Side-chain changes in a minibinder designed against a bacterial DUF1857 protein

The target was a bacterial DUF1857 domain-containing protein.

Target sequence: MYALSHAIPVNPPGAEPALTREQVWRGLELKAENAMPFVDGMTQCDVDERSGNTLTRTITFRGTQHREKITLFAPVKVQFERLDGTGWIDNVIIESADGLLLTFTFGITFPGIAEGTAEEQAQGDNMRGAYTGAVAATLNRVRQMVRDGELA

Starting sequence of the 77-residue minibinder: SPLDPEEADIFFIRTMRDADENGLSDDEQLEANIEAYGLSSLSEEELAIIRRDFRQFVLFMALAGAGGEYSDEYLER

The predicted pose of the binder on its target:
């Protein structure tokens, strides 16, 4: 399995409006309930079941269907797991000496690449830009929603 | 991989955007962009790696919940 973590400041210099933990958390909740407004190329996002702080959902992204288990640890962490066992992501809102950070930590397997190989590592490293972009895009969408009055 | 890691990301994201604009599948658009970017002269082995890497990139984007559109500035690098 390939794993990586990336963290960015919630409120970098010049960020407007400044976001609170509660606003970032609400954005992560909205994305868990329905990711379609956040993800271009997603044509289905249906919550199949709810139990306590856990939900399962069915998504279709670029013509491929996935089932996911999502666990909400409010107001701190959202955990995503593919039900086929091919990947997971933790989205964590953390305190730091430099203020709030949003972290994405993930683990993924690559069909057709053996685990624990240099090829697996190289493929994961090839995706670093997309991974970095995904973290930033989540915050940018939340900030836009606050700016536009779609999120308090 | 026959592509530089940073260039691979840009190439794959452009391919996904082009597929949407052209109403093609991701695989169909990848073949069109392989030709358009002058990559069709690569060996069959190298092309197979690009195709595999692209499919895995799309699967990662699905997992990440990547509403992450790269900025036009990043894609123009």
């Amino acid at each position: 399995m390939y794993a990586l973590s990336h963290a960015i400041p919630v409120n970098p210099p010049g960020a407007e409006p400044a976001l609170t933990r509660e606003q970032v958390w609400r954005g992560l909740e909205l994305k868990a309930e329905n990711a379609m407004p956040f993800v271009d190329g997603m044509t289905q996002c249906d919550v199949d079941e709810r139990s306590g702080n856990t939900l399962t959902r069915t998504i279709t992204f670029r013509g491929t269907q996935h089932r996911e288990k999502i666990t909400l640890f409010a107001p701190v962490k959202v955990q995503f797991e593919r039900l086929d066992g091919t990947g997971w992501i933790d989205n964590v809102i953390i305190e730091s000496a430099d203020g709030l950070l949003l972290t994405f930590t993930f683990g993924i397997t690559f069909p057709g690449i053996a685990e624990g190989t240099a090829e697996e590592q190289a493929q994961g490293d090839n995706m670093r830009g997309a991974y970095t972009g995904a973290v930033a895009a989540t915050l940018n969408r939340v900030r836009q929603m606050v700016r536009d009055g779609e999120l308090a | 991989s026959p592509l530089d890691p940073e260039e691979a990301d840009i190439f794959f994201i452009r391919t996904m955007r082009d597929a949407d604009e052209n109403g093609l599948s991701d695989d169909e658009q990848l073949e069109a962009n392989i030709e358009a970017y002058g990559l069709s002269s690569l060996s069959e082995e190298e092309l197979a790696i690009i195709r595999r890497d692209f499919r895995q990139f799309v699967l990662f984007m699905a997992l990440a919940g990547a509403g992450g559109e790269y900025s036009d500035e990043y894609l123009e690098r």

All structures and outcomes described here were predicted by computer, and none was measured in the laboratory.

The first design introduced G65H into a loop of the binder, where the glycine backbone formed a hydrogen bond with target K31. It ranked better than the starting sequence and became the best design so far. The histidine lay against target K31 and F80 and hydrogen-bonded to R57 and E68, although binder L59 lost its backbone hydrogen bond to target R82. A ring that can both donate and accept hydrogen bonds probably suited this patch of charged and aromatic residues.

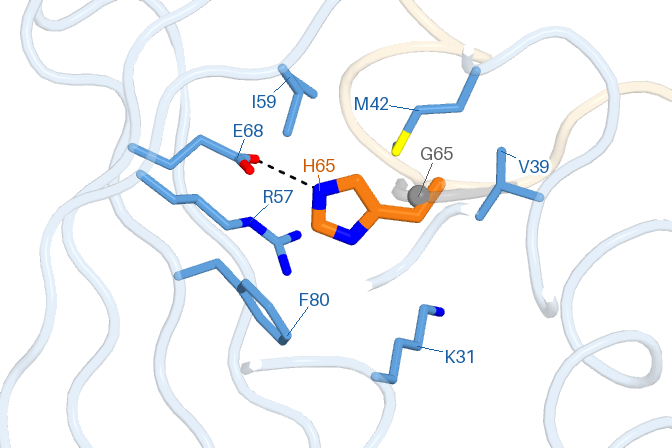
G65H near target K31, R57, E68 and F80, with the old residue in gray, the new side chain in orange and target residues in blue. The close-ups each come from a single predicted structure, whose polar contacts are dashed; some don't hold up in repeat predictions, and the text doesn't count them.

With H65 in place, L59D replaced a leucine in binder helix 3 that touched target P111. The mutation was predicted to improve binding and was kept. The aspartate formed a salt bridge with target R82, and the backbone hydrogen bond to that arginine returned. Elsewhere, binder L63 reached target W88 and binder Y74 reached target G129, while binder Q56 left target I113. Pairing a negative charge with the arginine was the likely source of the gain.

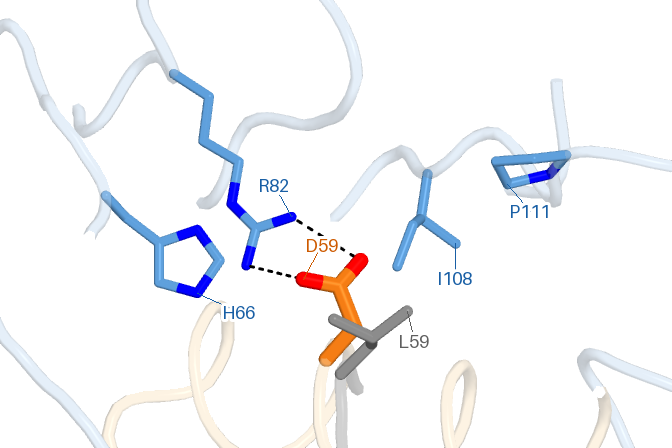
L59D among target residues H66, R82, I108 and P111.

A64S added a hydroxyl group to a helix 3 alanine that only grazed target I89 and A134. This design came out behind the G65H/L59D binder in the prediction, so alanine stayed. The serine contacted target Y131 but gained no hydrogen bond, and binder Y74 lost touch with target G129. Taking a hydroxyl out of water without giving it a partner is costly, which may explain the result in these largely nonpolar surroundings.

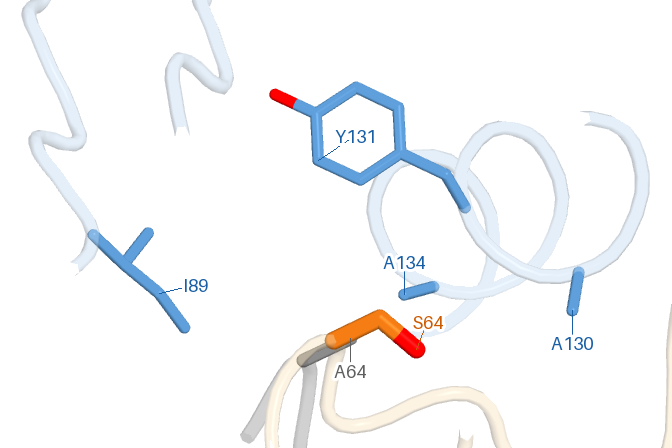
A64S with target I89, A130, Y131 and A134.

H65L exchanged the loop histidine, which engaged target K31, R57, E68 and F80, for a purely hydrophobic side chain. It was predicted to weaken binding, and histidine was retained. The binder shifted on the target, with the leucine resting against target V39 and F61 and its backbone bonded to K31. Binder G67, G68 and E69 gained hydrogen bonds, but binder D59 lost its salt bridge and L63 its contact with target W88. The new arrangement apparently could not make up for losing these along with the histidine's polar interactions.

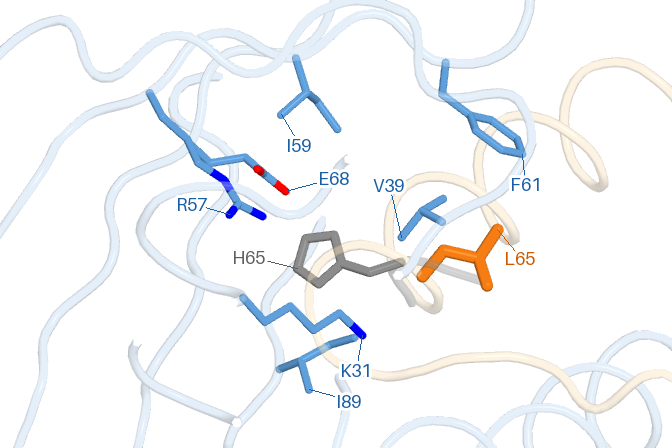
H65L surrounded by target K31, V39, R57, F61 and E68.

In helix 3, D53N removed the charge from an aspartate that hydrogen-bonded to target Q123. The mutation was predicted to be neutral and was not adopted. The asparagine remained against Q123, with a hydrogen bond involving the backbone, suggesting that this contact did not depend on a negative charge.

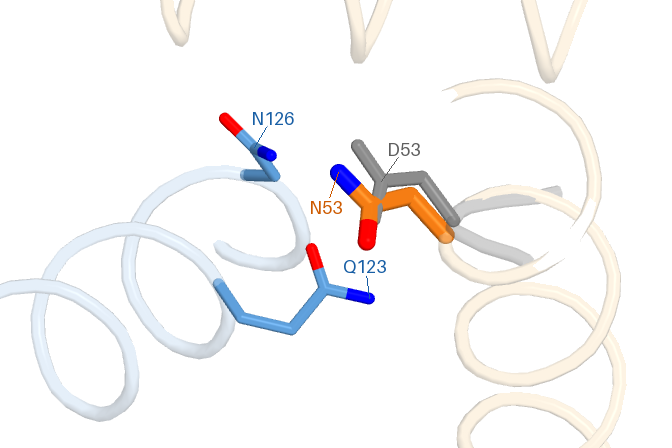
D53N beside target Q123 and N126.

G67K put a long, positively charged side chain on a loop glycine that had only marginal contact with target V39, D40 and F61. The design ranked far worse than the best design so far and was dropped. The lysine touched target D40 without forming a salt bridge, and the binder lost the contacts of L63 with target W88 and of Y74 with target G129. These changes hardly account for so large an effect. The loop may have needed a backbone conformation that glycine adopts most easily.

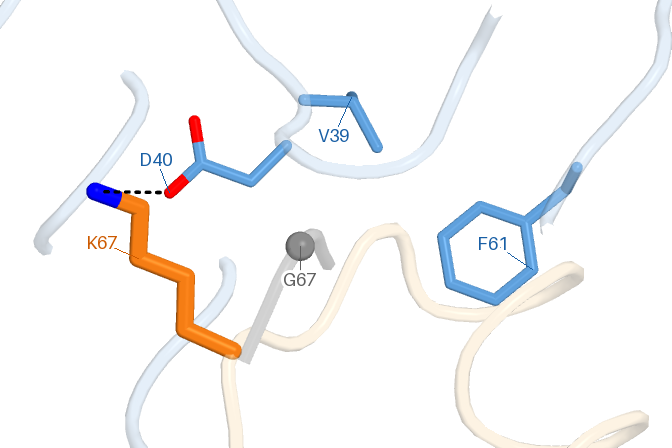
G67K near target V39, D40 and F61.

A62I enlarged a helix 3 alanine that sat against target F61. It was predicted to impair binding and was discarded. The isoleucine still touched F61, but binder V58, M61 and Y74 lost their respective contacts with target R62, F61 and G129. The bulky, branched side chain probably held its neighbors away from a surface that alanine let them reach.

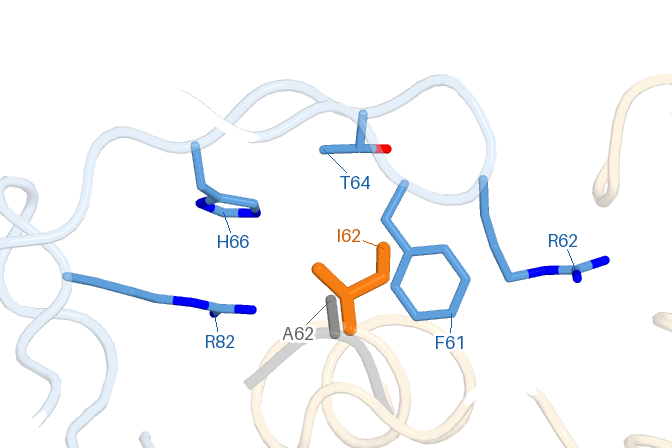
A62I with target F61, R62, H66 and R82.

D59P substituted proline for the helix 3 aspartate that held target R82 through a salt bridge and a backbone hydrogen bond. In the prediction this design came out far behind, and it was set aside. The proline made neither interaction and scarcely reached the arginine. Proline also lacks the amide hydrogen used in helical hydrogen bonding, so strain in the helix may have added to the cost of losing the charge.

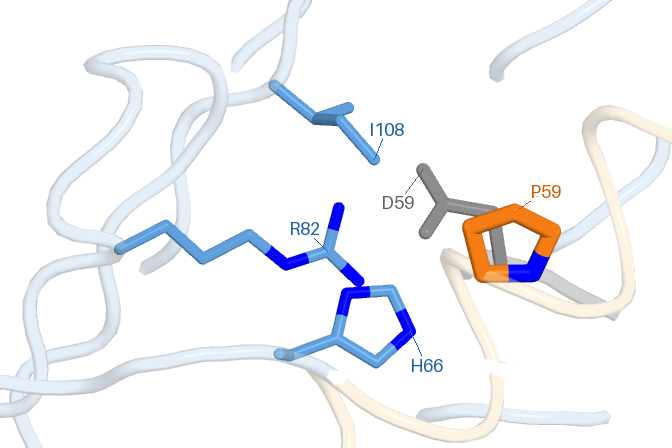
D59P alongside target H66, R82 and I108.

D59E lengthened the same partner of target R82 by one methylene group while preserving its charge. The design ranked worse, leaving aspartate in place. Glutamate made both the salt bridge and the backbone hydrogen bond, and only the contact of binder Y74 with target G129 disappeared, so the contacts offered little explanation. The longer chain may have paid more in strain or lost flexibility to reach the same arginine.

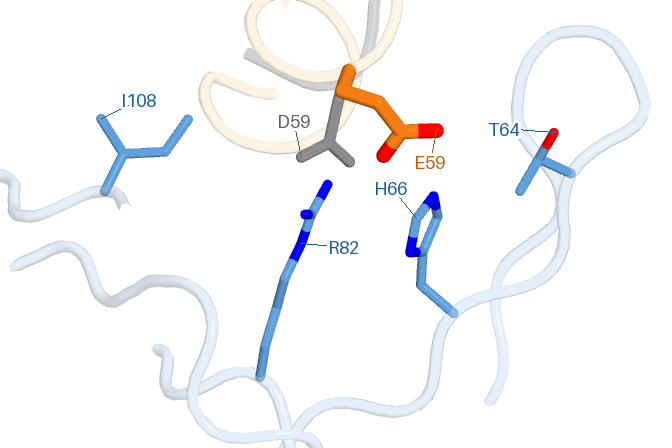
D59E with target T64, H66, R82 and I108.

Near the beginning of helix 1, P5H replaced a proline that touched target N126. Predicted binding was essentially unchanged, and proline stayed. The histidine also touched N126, while at target G129 binder Y70 gained a hydrogen bond to the backbone and binder Y74 lost contact. The larger side chain seemed to add nothing of its own.

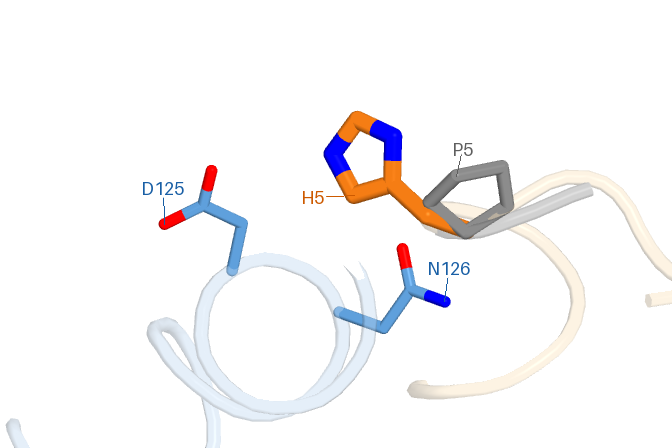
P5H next to target D125 and N126.

Further along helix 1, M16I altered a methionine that lay against target R62 and hydrogen-bonded to it through the backbone. This mutation was predicted to be beneficial and joined G65H and L59D in the best design so far. The isoleucine kept both interactions, and binder D9 gained a hydrogen bond to the backbone of target G129. The local contacts did not explain the gain, though a less flexible side chain may have seated the helix more favorably.

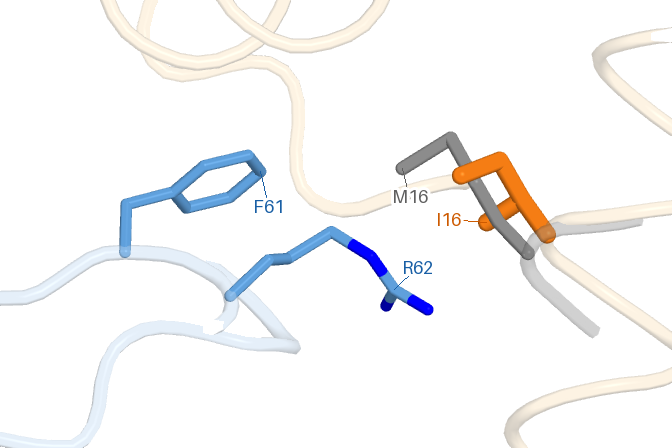
M16I beside target F61 and R62.

D26W placed a large aromatic residue in helix 2, where the aspartate formed a salt bridge with target R62. It was predicted to be strongly deleterious and was not carried forward. The tryptophan leaned on R62 and hydrogen-bonded to its backbone, and binder G67 also gained a bond to that arginine. However, the salt bridge was gone, as were the backbone bond from binder I16 to R62 and the contact of binder A62 with target H66. Covering the arginine appeared to be a poor substitute for pairing with its charge.

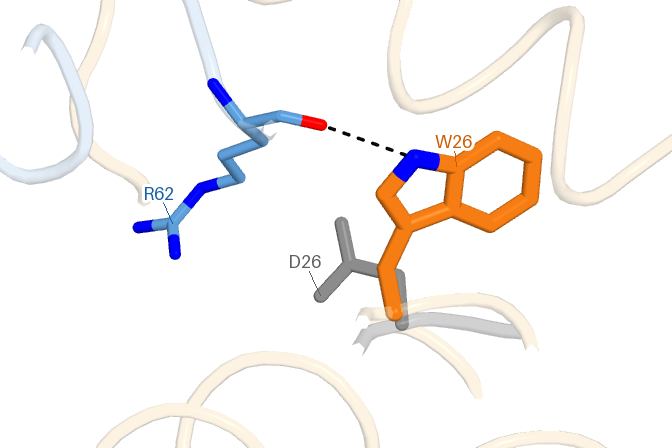
D26W and target R62.

Y70H changed a loop tyrosine that by this stage only brushed target G129. The design came out ahead in the prediction, making M16I/L59D/G65H/Y70H the best design so far. The histidine settled against G129 and formed a hydrogen bond with its backbone. Glycine leaves the target's main chain accessible, and the smaller ring probably placed a polar atom at a better distance from it.

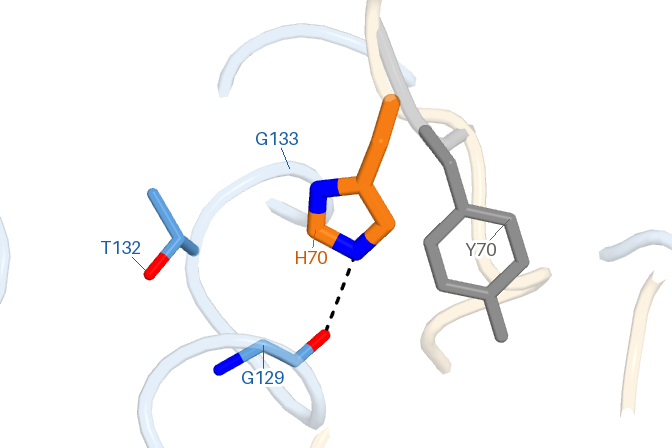
Y70H near target G129, T132 and G133.

F60L shrank the helix 3 phenylalanine that occupied a hydrophobic pocket lined by target Y2, F106, I108, F110, M127, A130 and Y131. The design ranked about the same as the best design so far, and phenylalanine was retained. Leucine no longer reached Y2, F110 or M127 but kept the other contacts, while binder L63 gained one with target F106. That neighbor may have helped compensate for the smaller side chain.

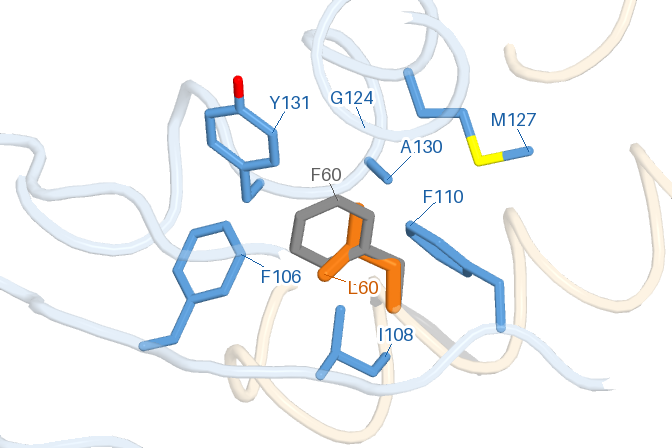
F60L among target F106, I108, F110, M127, A130 and Y131.

D59L restored the starting leucine in place of the aspartate paired with target R82. The reversal was predicted to weaken binding greatly, so aspartate remained. The leucine lost both the salt bridge and the backbone hydrogen bond and made only glancing contact with target H66, although binder H70 gained a contact with target T132. This supported the inference that position 59 contributed through charge pairing more than through hydrophobic surface.

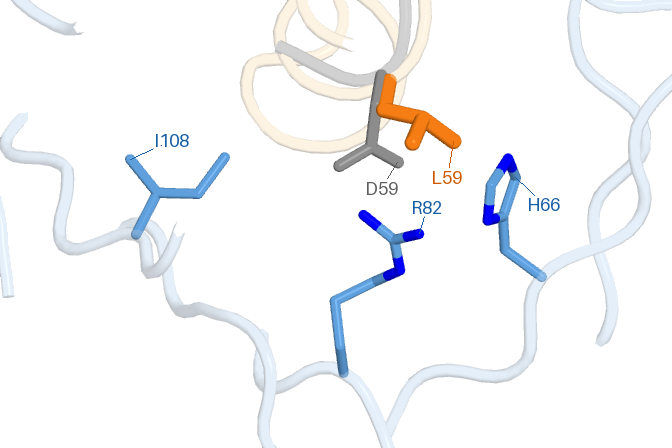
D59L with target H66, R82 and I108.

P5S put a small polar residue in place of the helix 1 proline next to target N126. It came out level in the prediction and was not kept. The serine maintained the N126 contact, binder V58 gained one with target F61, and binder I13 and H70 no longer nestled against target G129. Together with P5H, this suggested that position 5 tolerated quite different side chains.

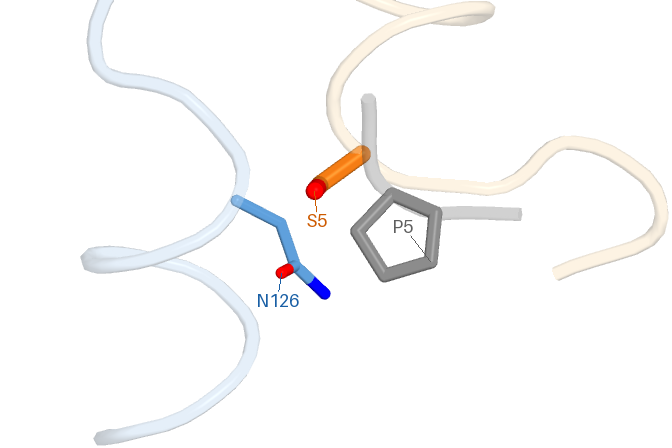
P5S beside target N126.

E69D shortened a loop glutamate that lay close to another negative charge, target D40. The change was predicted to be neutral, and glutamate stayed. The aspartate was still near D40, so any repulsion presumably persisted. Nearby, binder H70 gained a contact with target T132 and binder A66 lost one with target A134.

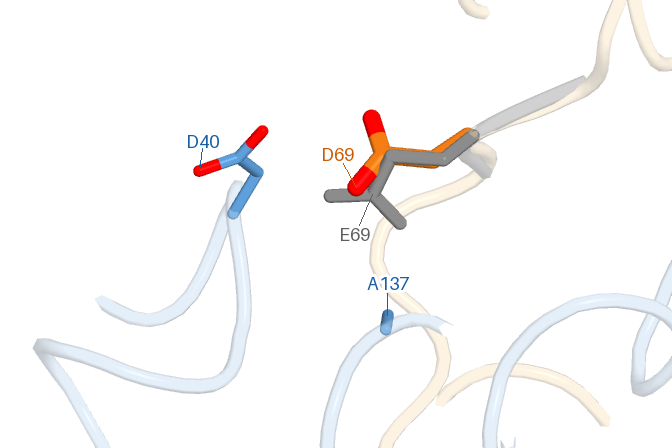
E69D near target D40 and A137.

F60M introduced a flexible side chain in place of the phenylalanine in the target's hydrophobic pocket. The design ranked neither better nor worse, and the mutation was not adopted. Methionine reached all the same target residues except Y2, and binder L63 again picked up target F106. As with leucine, a sizable nonpolar side chain seemed sufficient without an aromatic ring.

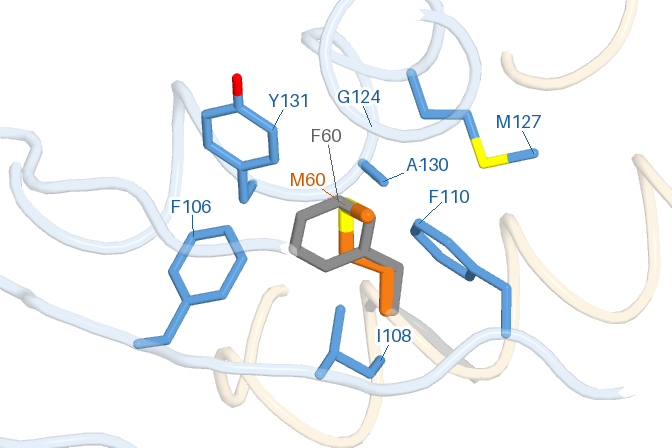
F60M among target F106, I108, F110, M127, A130 and Y131.

The best design overall was M16I/L59D/G65H/Y70H. It ranked far better than the starting binder, and its interface was predicted with confidence.

Final sequence: SPLDPEEADIFFIRTIRDADENGLSDDEQLEANIEAYGLSSLSEEELAIIRRDFRQFVDFMALAHAGGEHSDEYLER

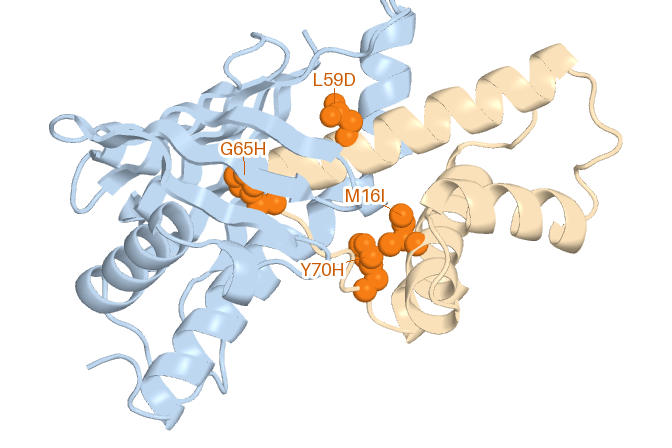
The whole final complex, with the target in pale blue, the binder in pale orange and the side chains that differ from the start as orange spheres.

Against this target, the predictions favored a hydrophobic center on binder helix 3 with well-matched polar contacts around it. Binder F57, F60, M61 and L63 supplied that center, and position 60 accepted leucine or methionine about as well as phenylalanine. Around it, the preferred residues were aspartate at 59 to pair with target R82, histidine at 65 to hydrogen-bond with target R57 and E68, and histidine at 70 to meet the backbone of target G129. Target R62 was held by salt bridges from binder D20 and D26 and by position 16, where isoleucine ranked above methionine. Binder positions 5, 53 and 69 were indifferent to the substitutions tried.

The predictions also favored keeping binder A62, A64 and G67 small and free of polar side chains. They argued against added bulk at 62, an unpaired hydroxyl at 64 and lysine at 67, against lengthening the aspartate at 59, and against trading the polar interactions at 26, 59 or 65 for hydrophobic side chains.